Mutating a helical minibinder against a PIN family protein

The site posed a problem of mixed chemistry: a largely helical patch of leucine, methionine, phenylalanine and alanine, bordered by acidic and basic side chains. A binder had to cover the nonpolar surface while accommodating the charges around it. The target was a putative PIN family toxin from a toxin-antitoxin system of Tenggerimyces flavus, possibly just one domain of it. All structures were modelled, so every binding effect described here is a prediction, not a measurement.

Target sequence: MPSPRRVIIDPNVWISALINPRGVPAQVVQLVMAGDIVPLVTAELLNELGGVLQRPKFRRWIKLEDAVAFVDALRLHSETVETAPPTQTTRDPKDVYLVAMSEASGAQIITGDADLLDAELQPPAVTPQQFLATWNG

Starting binder, 87 residues: MSSEKFRELLLELLDKLMEVAKDDPYFMEIAKKVKKHVERNKELSTSKFLLYAIYMFLIASPESEEARELAEKYKKKFKEVAKEEKQ

In silico complex, binder last:
């Protein structure tokens, strides 16, 4: 049987979905939870996500223990991508690992980051809203 | 596959959450989609059941004291099953 579509979800999209479960980024995560898409991860992606969620300002929305548990669960069951240095470029060095994931996997990056959206990547990066527009049936 | 206990716990959690939050159509839609996915996919790994449970817990907790209490109960149950599976 063919596998569900593989995607790369920017840590900021994960975070937005968790703090606002009724917003547009959360609808992308709902597709993951319904089994319609498969998120790809690396240690770098998970470290960034975990590091951000541990910042004190997020305690307003998420208990620390729940944030840690979510990242741990994501680490244990998500598909891990092995990457090499990418050939495509982006303006922000912090985003290079996402480009490497996309090159290694062929999966599309879902992000709100203008630098990635403007980078003319193949496949092109898209916003959560753009991704969902192709998904409605 | 030894993920059957986690599967049973997740389905049980989803049924109970849908009962206490049935006046929340947004939550109900999500819960129904997750339940359908779990029912149709016999080959899901234990880790995926755990991720789905934590996610359902997070989105249920802010809306209802009953849902929060239920989520905390099942969080403990998932941890107990995880300890047993490590032996």
């Amino acid at each position: 049987m063919p596998s569900p579509r593989r995607v790369i979800i920017d840590p900021n999209v994960w975070i937005s979905a968790l703090i606002n479960p009724r917003g547009v980024p959360a609808q992308v995560v709902q597709l993951v939870m319904a089994g319609d898409i498969v998120p790809l991860v690396t240690a770098e992606l998970l470290n960034e996500l975990g590091g951000v969620l541990q910042r004190p300002k997020f305690r307003r929305w998420i208990k620390l223990e729940d944030a840690v548990a979510f990242v741990d669960a994501l680490r244990l069951h998500s598909e891990t991508v092995e990457t090499a240095p990418p050939t495509q470029t982006t303006r922000d060095p912090k985003d290079v690992y996402l480009v490497a994931m996309s090159e290694a996997s062929g999966a599309q990056i879902i992000t709100g980051d203008a630098d990635l959206l403007d980078a003319e990547l193949q496949p092109p990066a898209v916003t959560p809203q753009q991704f969902l527009a192709t998904w409605n049936g | 596959m030894s993920s059957e206990k986690f599967r049973e716990l997740l389905l049980e959690l989803l049924d109970k959450l849908m009962e206490v939050a049935k006046d929340d159509p947004y939550f109900m839609e999500i819960a129904k989609k997750v339940k359908k996915h779990v029912e149709r996919n016999k080959e899901l790994s234990t880790s995926k059941f755990l991720l789905y449970a934590i996610y359902m817990f997070l989105i249920a907790s802010p809306e209802s004291e009953e849902a929060r209490e239920l989520a905390e109960k099942y969080k403990k149950k998932f941890k107990e099953v995880a300890k047993e599976e490590k032996q």

In the starting model, binder helix 3 lay across the nonpolar patch, with helices 2 and 4 making contacts on its flanks. Each step mutated the working design, the best binder so far, and was compared with it.

Step 1. Y52M was predicted to improve binding and was kept. In helix 3, methionine packed against target M33 as tyrosine had, while binder Y55 gained contact with target Q30 and binder E72 no longer sat near the like charge of target E65. The slimmer, flexible side chain may have let the helix settle more comfortably.

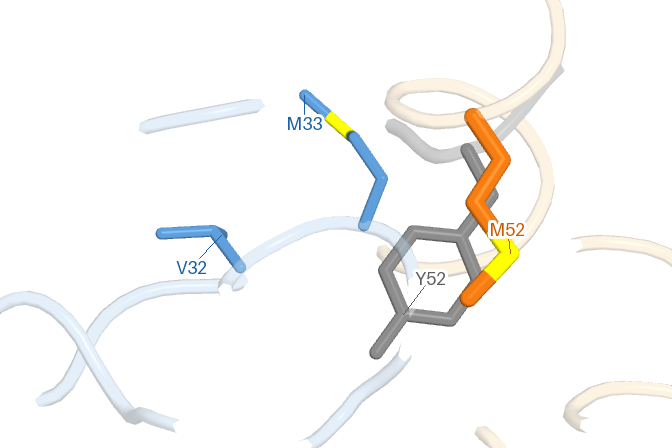
Y52M beside target V32 and M33, with the old side chain gray, the new one orange and target residues blue. Dashes in these pictures mark polar contacts in a single prediction; the text counts only contacts that most of the models share.

Step 2. V34L + L51K scored far below the working design and was dropped. The model could not place this binder reliably. Binder V34 had only grazed target M33, but L51 had nestled among target M33, F70, A73, L74 and H77. Burying a charge there was the likelier cause, although the two mutations were not separated.

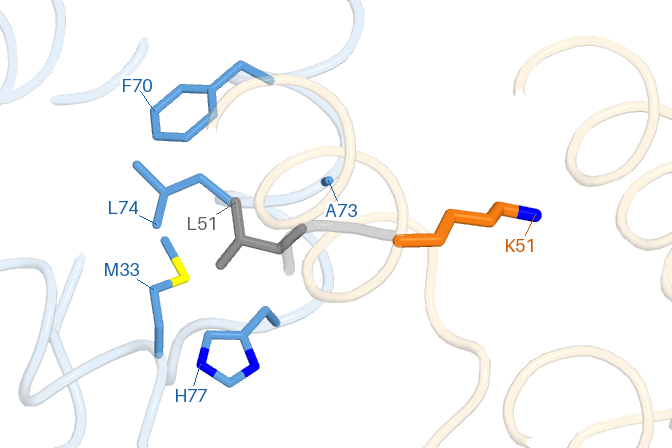
L51K, overlaid on the earlier design's pose, with target M33, F70, A73, L74 and H77.

Step 3. L50V left predicted affinity about the same and was not adopted. Both side chains merely brushed target A73, suggesting that this helix 3 position was peripheral.

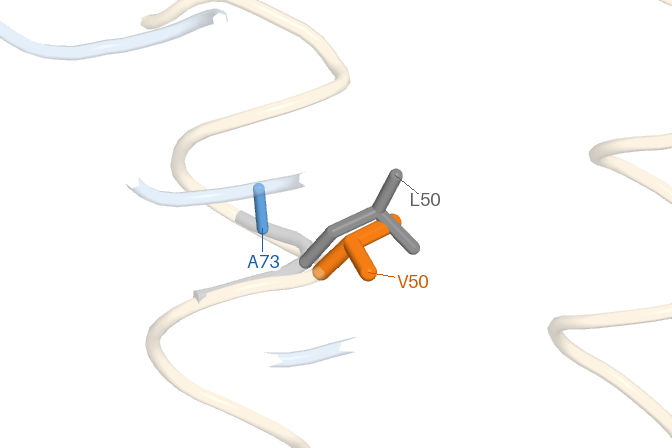
L50V near target A73.

Step 4. With L58I, predicted affinity was much higher, and the mutation was carried forward. Leucine had packed only on target I62, whereas isoleucine also reached target L18, D66 and F70. Binder Y55 picked up target L18 as well. The two isomers are similarly hydrophobic, so branching closer to the backbone probably gave a better fit.

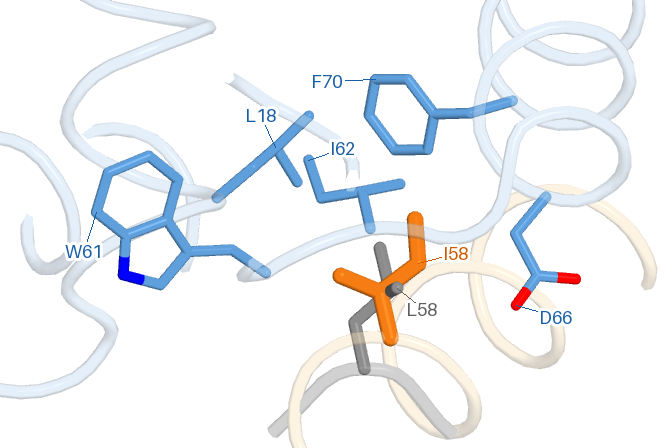
L58I among target L18, W61, I62, D66 and F70.

Step 5. Y55T + E63W was predicted to weaken binding and was discarded. Binder Y55, in the middle of helix 3, had spanned target L18, V29, Q30, M33 and F70, of which threonine retained only M33. Binder E63 had formed a salt bridge with target R22, which tryptophan hardly reached. Either loss could have contributed.

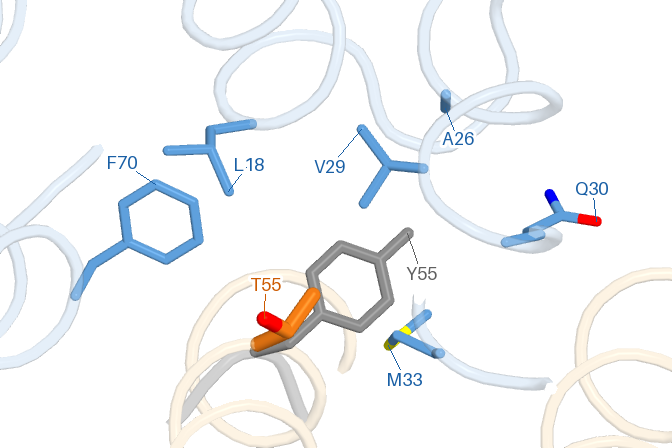
Y55T with target L18, A26, V29, Q30, M33 and F70.

Step 6. The predicted effect of Y55V was strongly negative, so tyrosine stayed. Valine held on to target M33 and F70 but lost L18, V29 and Q30, and binder L51 slipped off target M33. A small side chain apparently could not cover the broad surface that the ring had occupied.

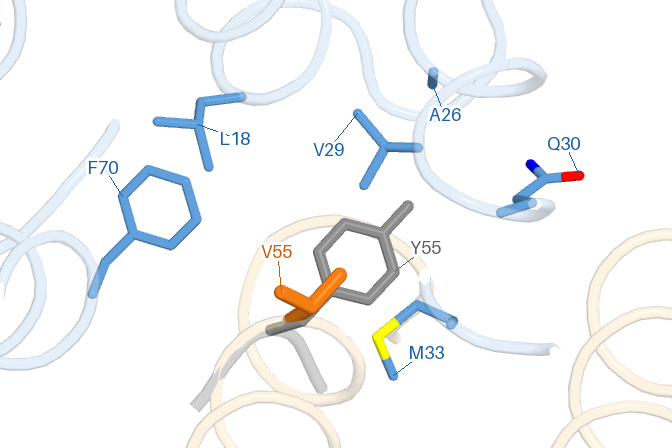
Y55V with target L18, A26, V29, Q30, M33 and F70.

Step 7. V34I scored above the working design and replaced it. One extra carbon in helix 2 turned a glancing contact with target M33 into real packing, a plausible source of the gain. Binder Y55 also formed a hydrogen bond with target Q30, while binder M52 lost its contact with target M33.

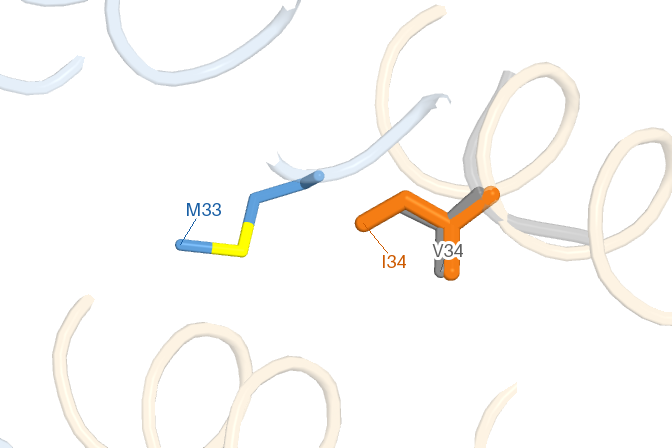
V34I beside target M33.

Step 8. K33A + S61E had an essentially neutral predicted effect and was set aside. Neither original binder residue had held a steady contact. The new alanine only skimmed target A34 and the glutamate target K63, so both positions seemed to lie at the rim.

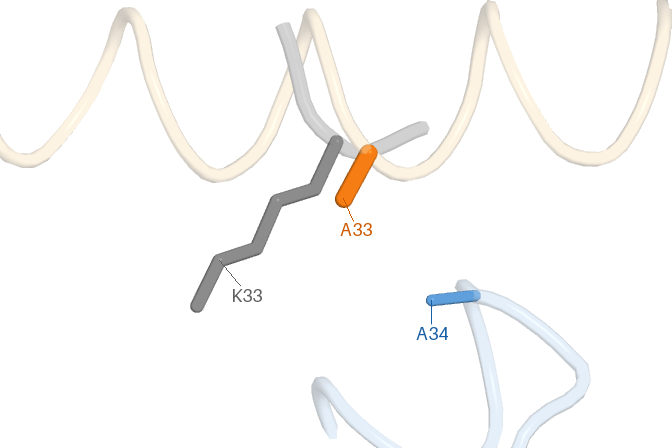
K33A near target A34.

Step 9. I59F was predicted to impair binding severely and was not kept. Phenylalanine packed on target P21, in a loop, just as isoleucine had, and binder K48 even gained a hydrogen bond to target H77. These contacts did not explain the drop.

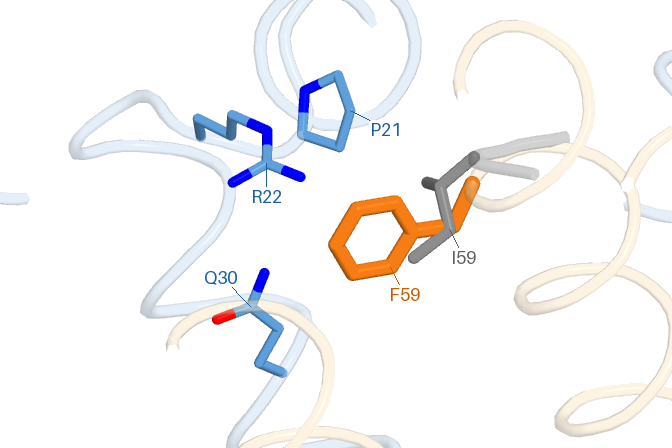
I59F with target P21, R22 and Q30.

Step 10. S61E alone scored about level with the working design, which stayed unchanged. Where serine had made no lasting contact, glutamate again came just within reach of target K63 without forming a salt bridge. Elsewhere, binder M52 regained target M33 and binder I58 lost target I62.

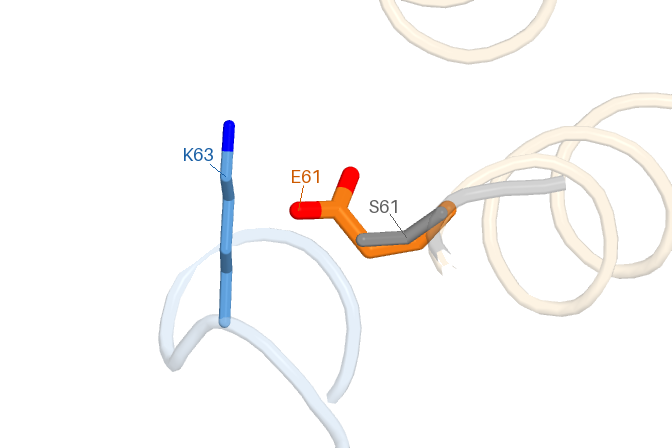
S61E near target K63.

Step 11. For K75Y, predicted affinity was far lower, and lysine was retained. From helix 4, it had formed a salt bridge with target D66, despite lying near the positive charge of target K63. Tyrosine only grazed target E65, D66 and A69. Binder Y55 also lost target F70 and its hydrogen bond to Q30, and binder I58 lost target D66. The ion pair may have helped hold the central helix in position.

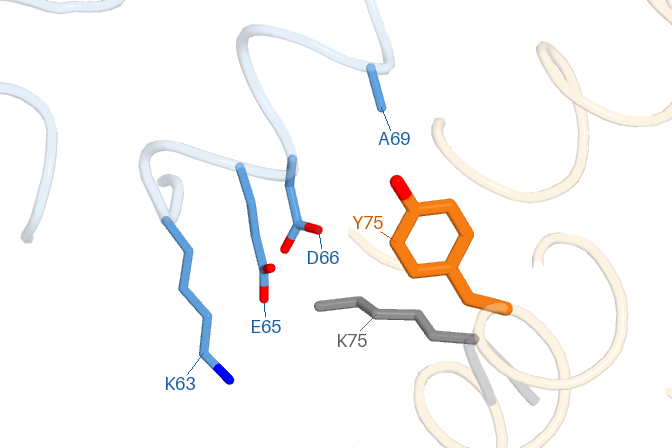
K75Y with target K63, E65, D66 and A69.

Step 12. L50M made no appreciable difference to predicted binding and was left out. Like leucine and valine, methionine scarcely met target A73, so extra length added nothing evident.

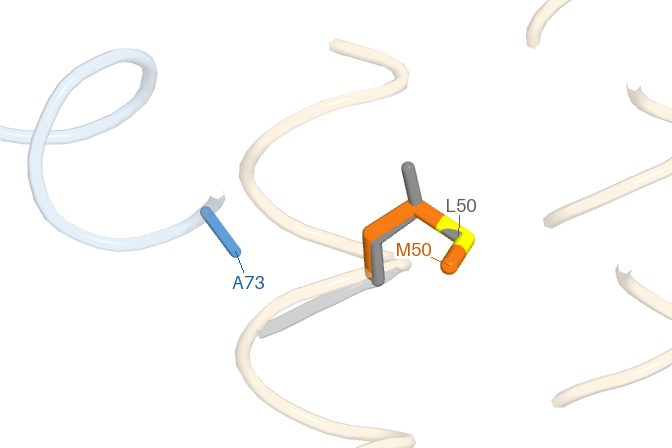
L50M near target A73.

Step 13. I59F + A67V scored below the working design and was dropped. The ring again took over isoleucine's contact with target P21, and binder position 67, in helix 4, had no persistent target contact as either residue. The penalty was milder than for I59F alone, for reasons the contacts did not reveal.

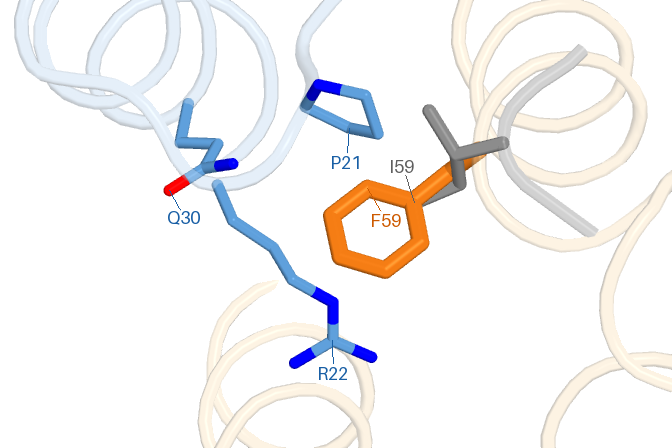
I59F with target P21, R22 and Q30.

Step 14. I34L + I58H was predicted to weaken binding greatly and was discarded. Leucine still packed on target M33. Histidine hydrogen-bonded to the backbone of target L18 and W61 and packed on L18, but gave up target I62, D66 and F70. Binder Y55 lost target L18, F70 and its hydrogen bond to Q30. A polar ring may have fitted poorly at 58, though I34L could have shared the cost.

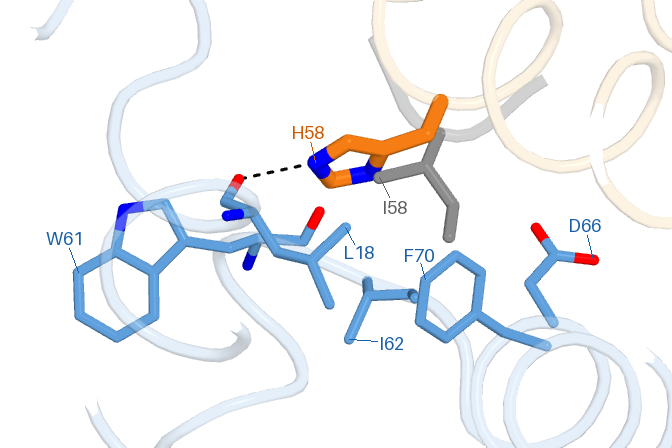
I58H among target L18, W61, I62, D66 and F70.

Step 15. I59F + P62K was predicted to strengthen binding, and both mutations entered the working design. Binder F59 kept the contact with target P21. Binder P62 had made no steady contact, whereas lysine packed on target I19 and P21 and hydrogen-bonded to the backbone of target W61, although binder I58 lost target L18 and I62. Since I59F alone had scored far lower on the same background, P62K accounted for the reversal. Lysine's long nonpolar stem and polar tip probably suited this spot, and removing proline may have eased helix 3. Whether P62K needed F59 was not tested.

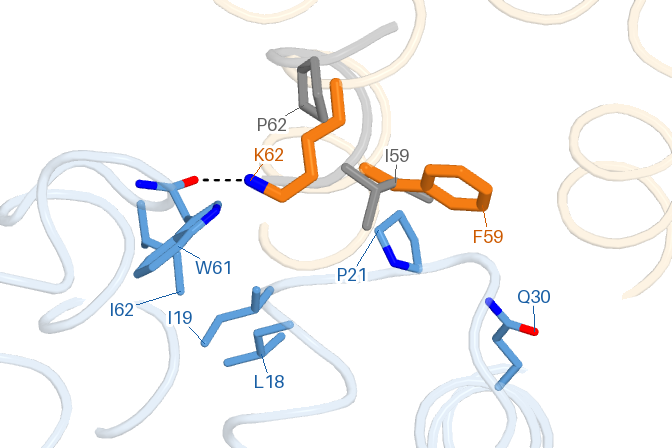
P62K and I59F with target L18, I19, P21, Q30, W61 and I62.

Step 16. I54M + Y55L had a large negative predicted effect and was not adopted. Methionine added target D66 to isoleucine's contacts with target A69 and F70. Leucine kept target V29, M33 and F70 but lost L18 and Q30, including the hydrogen bond. The result matched the earlier replacements of binder Y55, although the part played by I54M remained unknown.

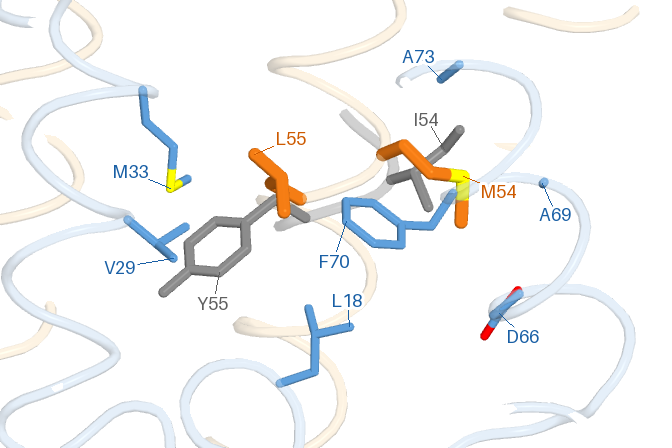
Y55L and I54M with target L18, V29, M33, D66, A69, F70 and A73.

Step 17. With H37F + I54T, predicted affinity was about unchanged, and neither was kept. In helix 2, phenylalanine preserved histidine's packing on target A34 and G35 but not its hydrogen bond to the A34 backbone. Threonine still packed on target A69 and F70. Both positions looked tolerant, unless opposing effects cancelled.

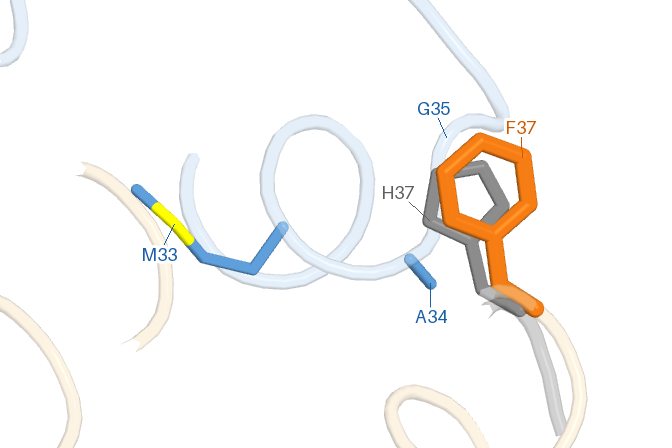
H37F with target M33, A34 and G35.

Step 18. S47A + K48S was predicted to improve binding, and the pair was kept. At the start of helix 3, alanine packed on target L76 as serine had, while the new serine replaced lysine's packing on target H77 with a hydrogen bond. Binder Y55 lost target F70. The gain could have come from the more nonpolar alanine, the hydrogen bond, or both.

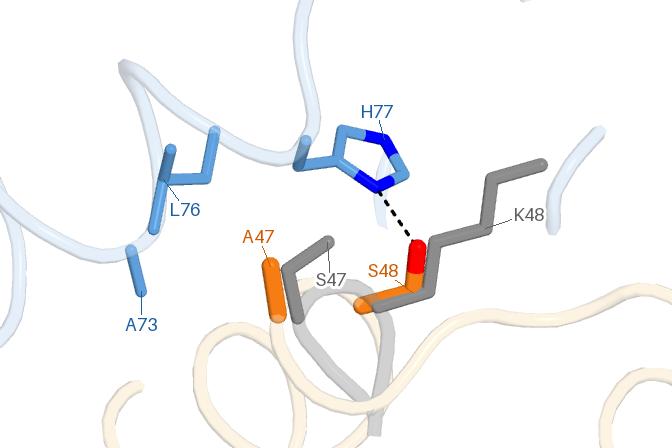
S47A and K48S with target A73, L76 and H77.

The design from step 18 was the best overall. It carried V34I + S47A + K48S + Y52M + L58I + I59F + P62K and scored far above the starting binder, with a confidently modelled interface.

Final binder: MSSEKFRELLLELLDKLMEVAKDDPYFMEIAKKIKKHVERNKELSTASFLLMAIYMFIFASKESEEARELAEKYKKKFKEVAKEEKQ

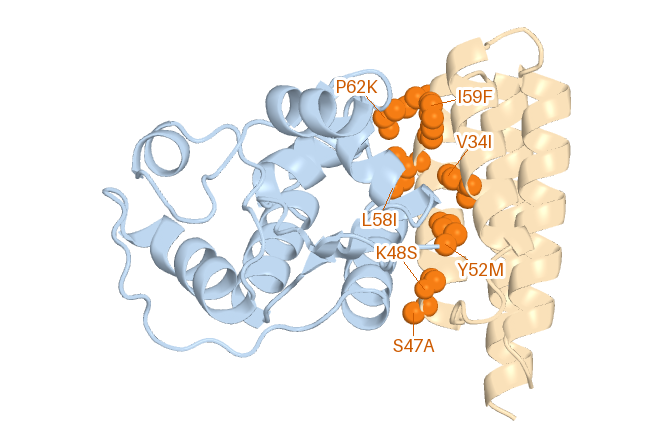
The final complex, with the target pale blue, the binder pale orange and the side chains that differ from the start as orange spheres.

For this target, the predictions favored a nonpolar core on binder helix 3: leucine at 51 against target F70, A73 and L74, tyrosine at 55 reaching from target L18 to Q30, and isoleucine at 58, though that residue finally packed only on target D66. Beside target M33, they favored isoleucine at 34 and methionine at 52. At the edges, they favored small residues at 47 and 48 near target L76 and H77, lysine at 62 alongside F59 near target P21, and lysine at 75 paired with target D66. Binder D24 and E63 formed salt bridges with target R22, and binder Y26 hydrogen-bonded to target Q30 and the P21 backbone, but none was tested alone.

The changes to avoid, by the same predictions, were smaller side chains at 55, tyrosine at 75 and phenylalanine at 59 without K62. Lysine at 51 and histidine at 58 also looked unfavorable, though each was tried only together with leucine at 34. Binder positions 33, 50 and 61 made little difference.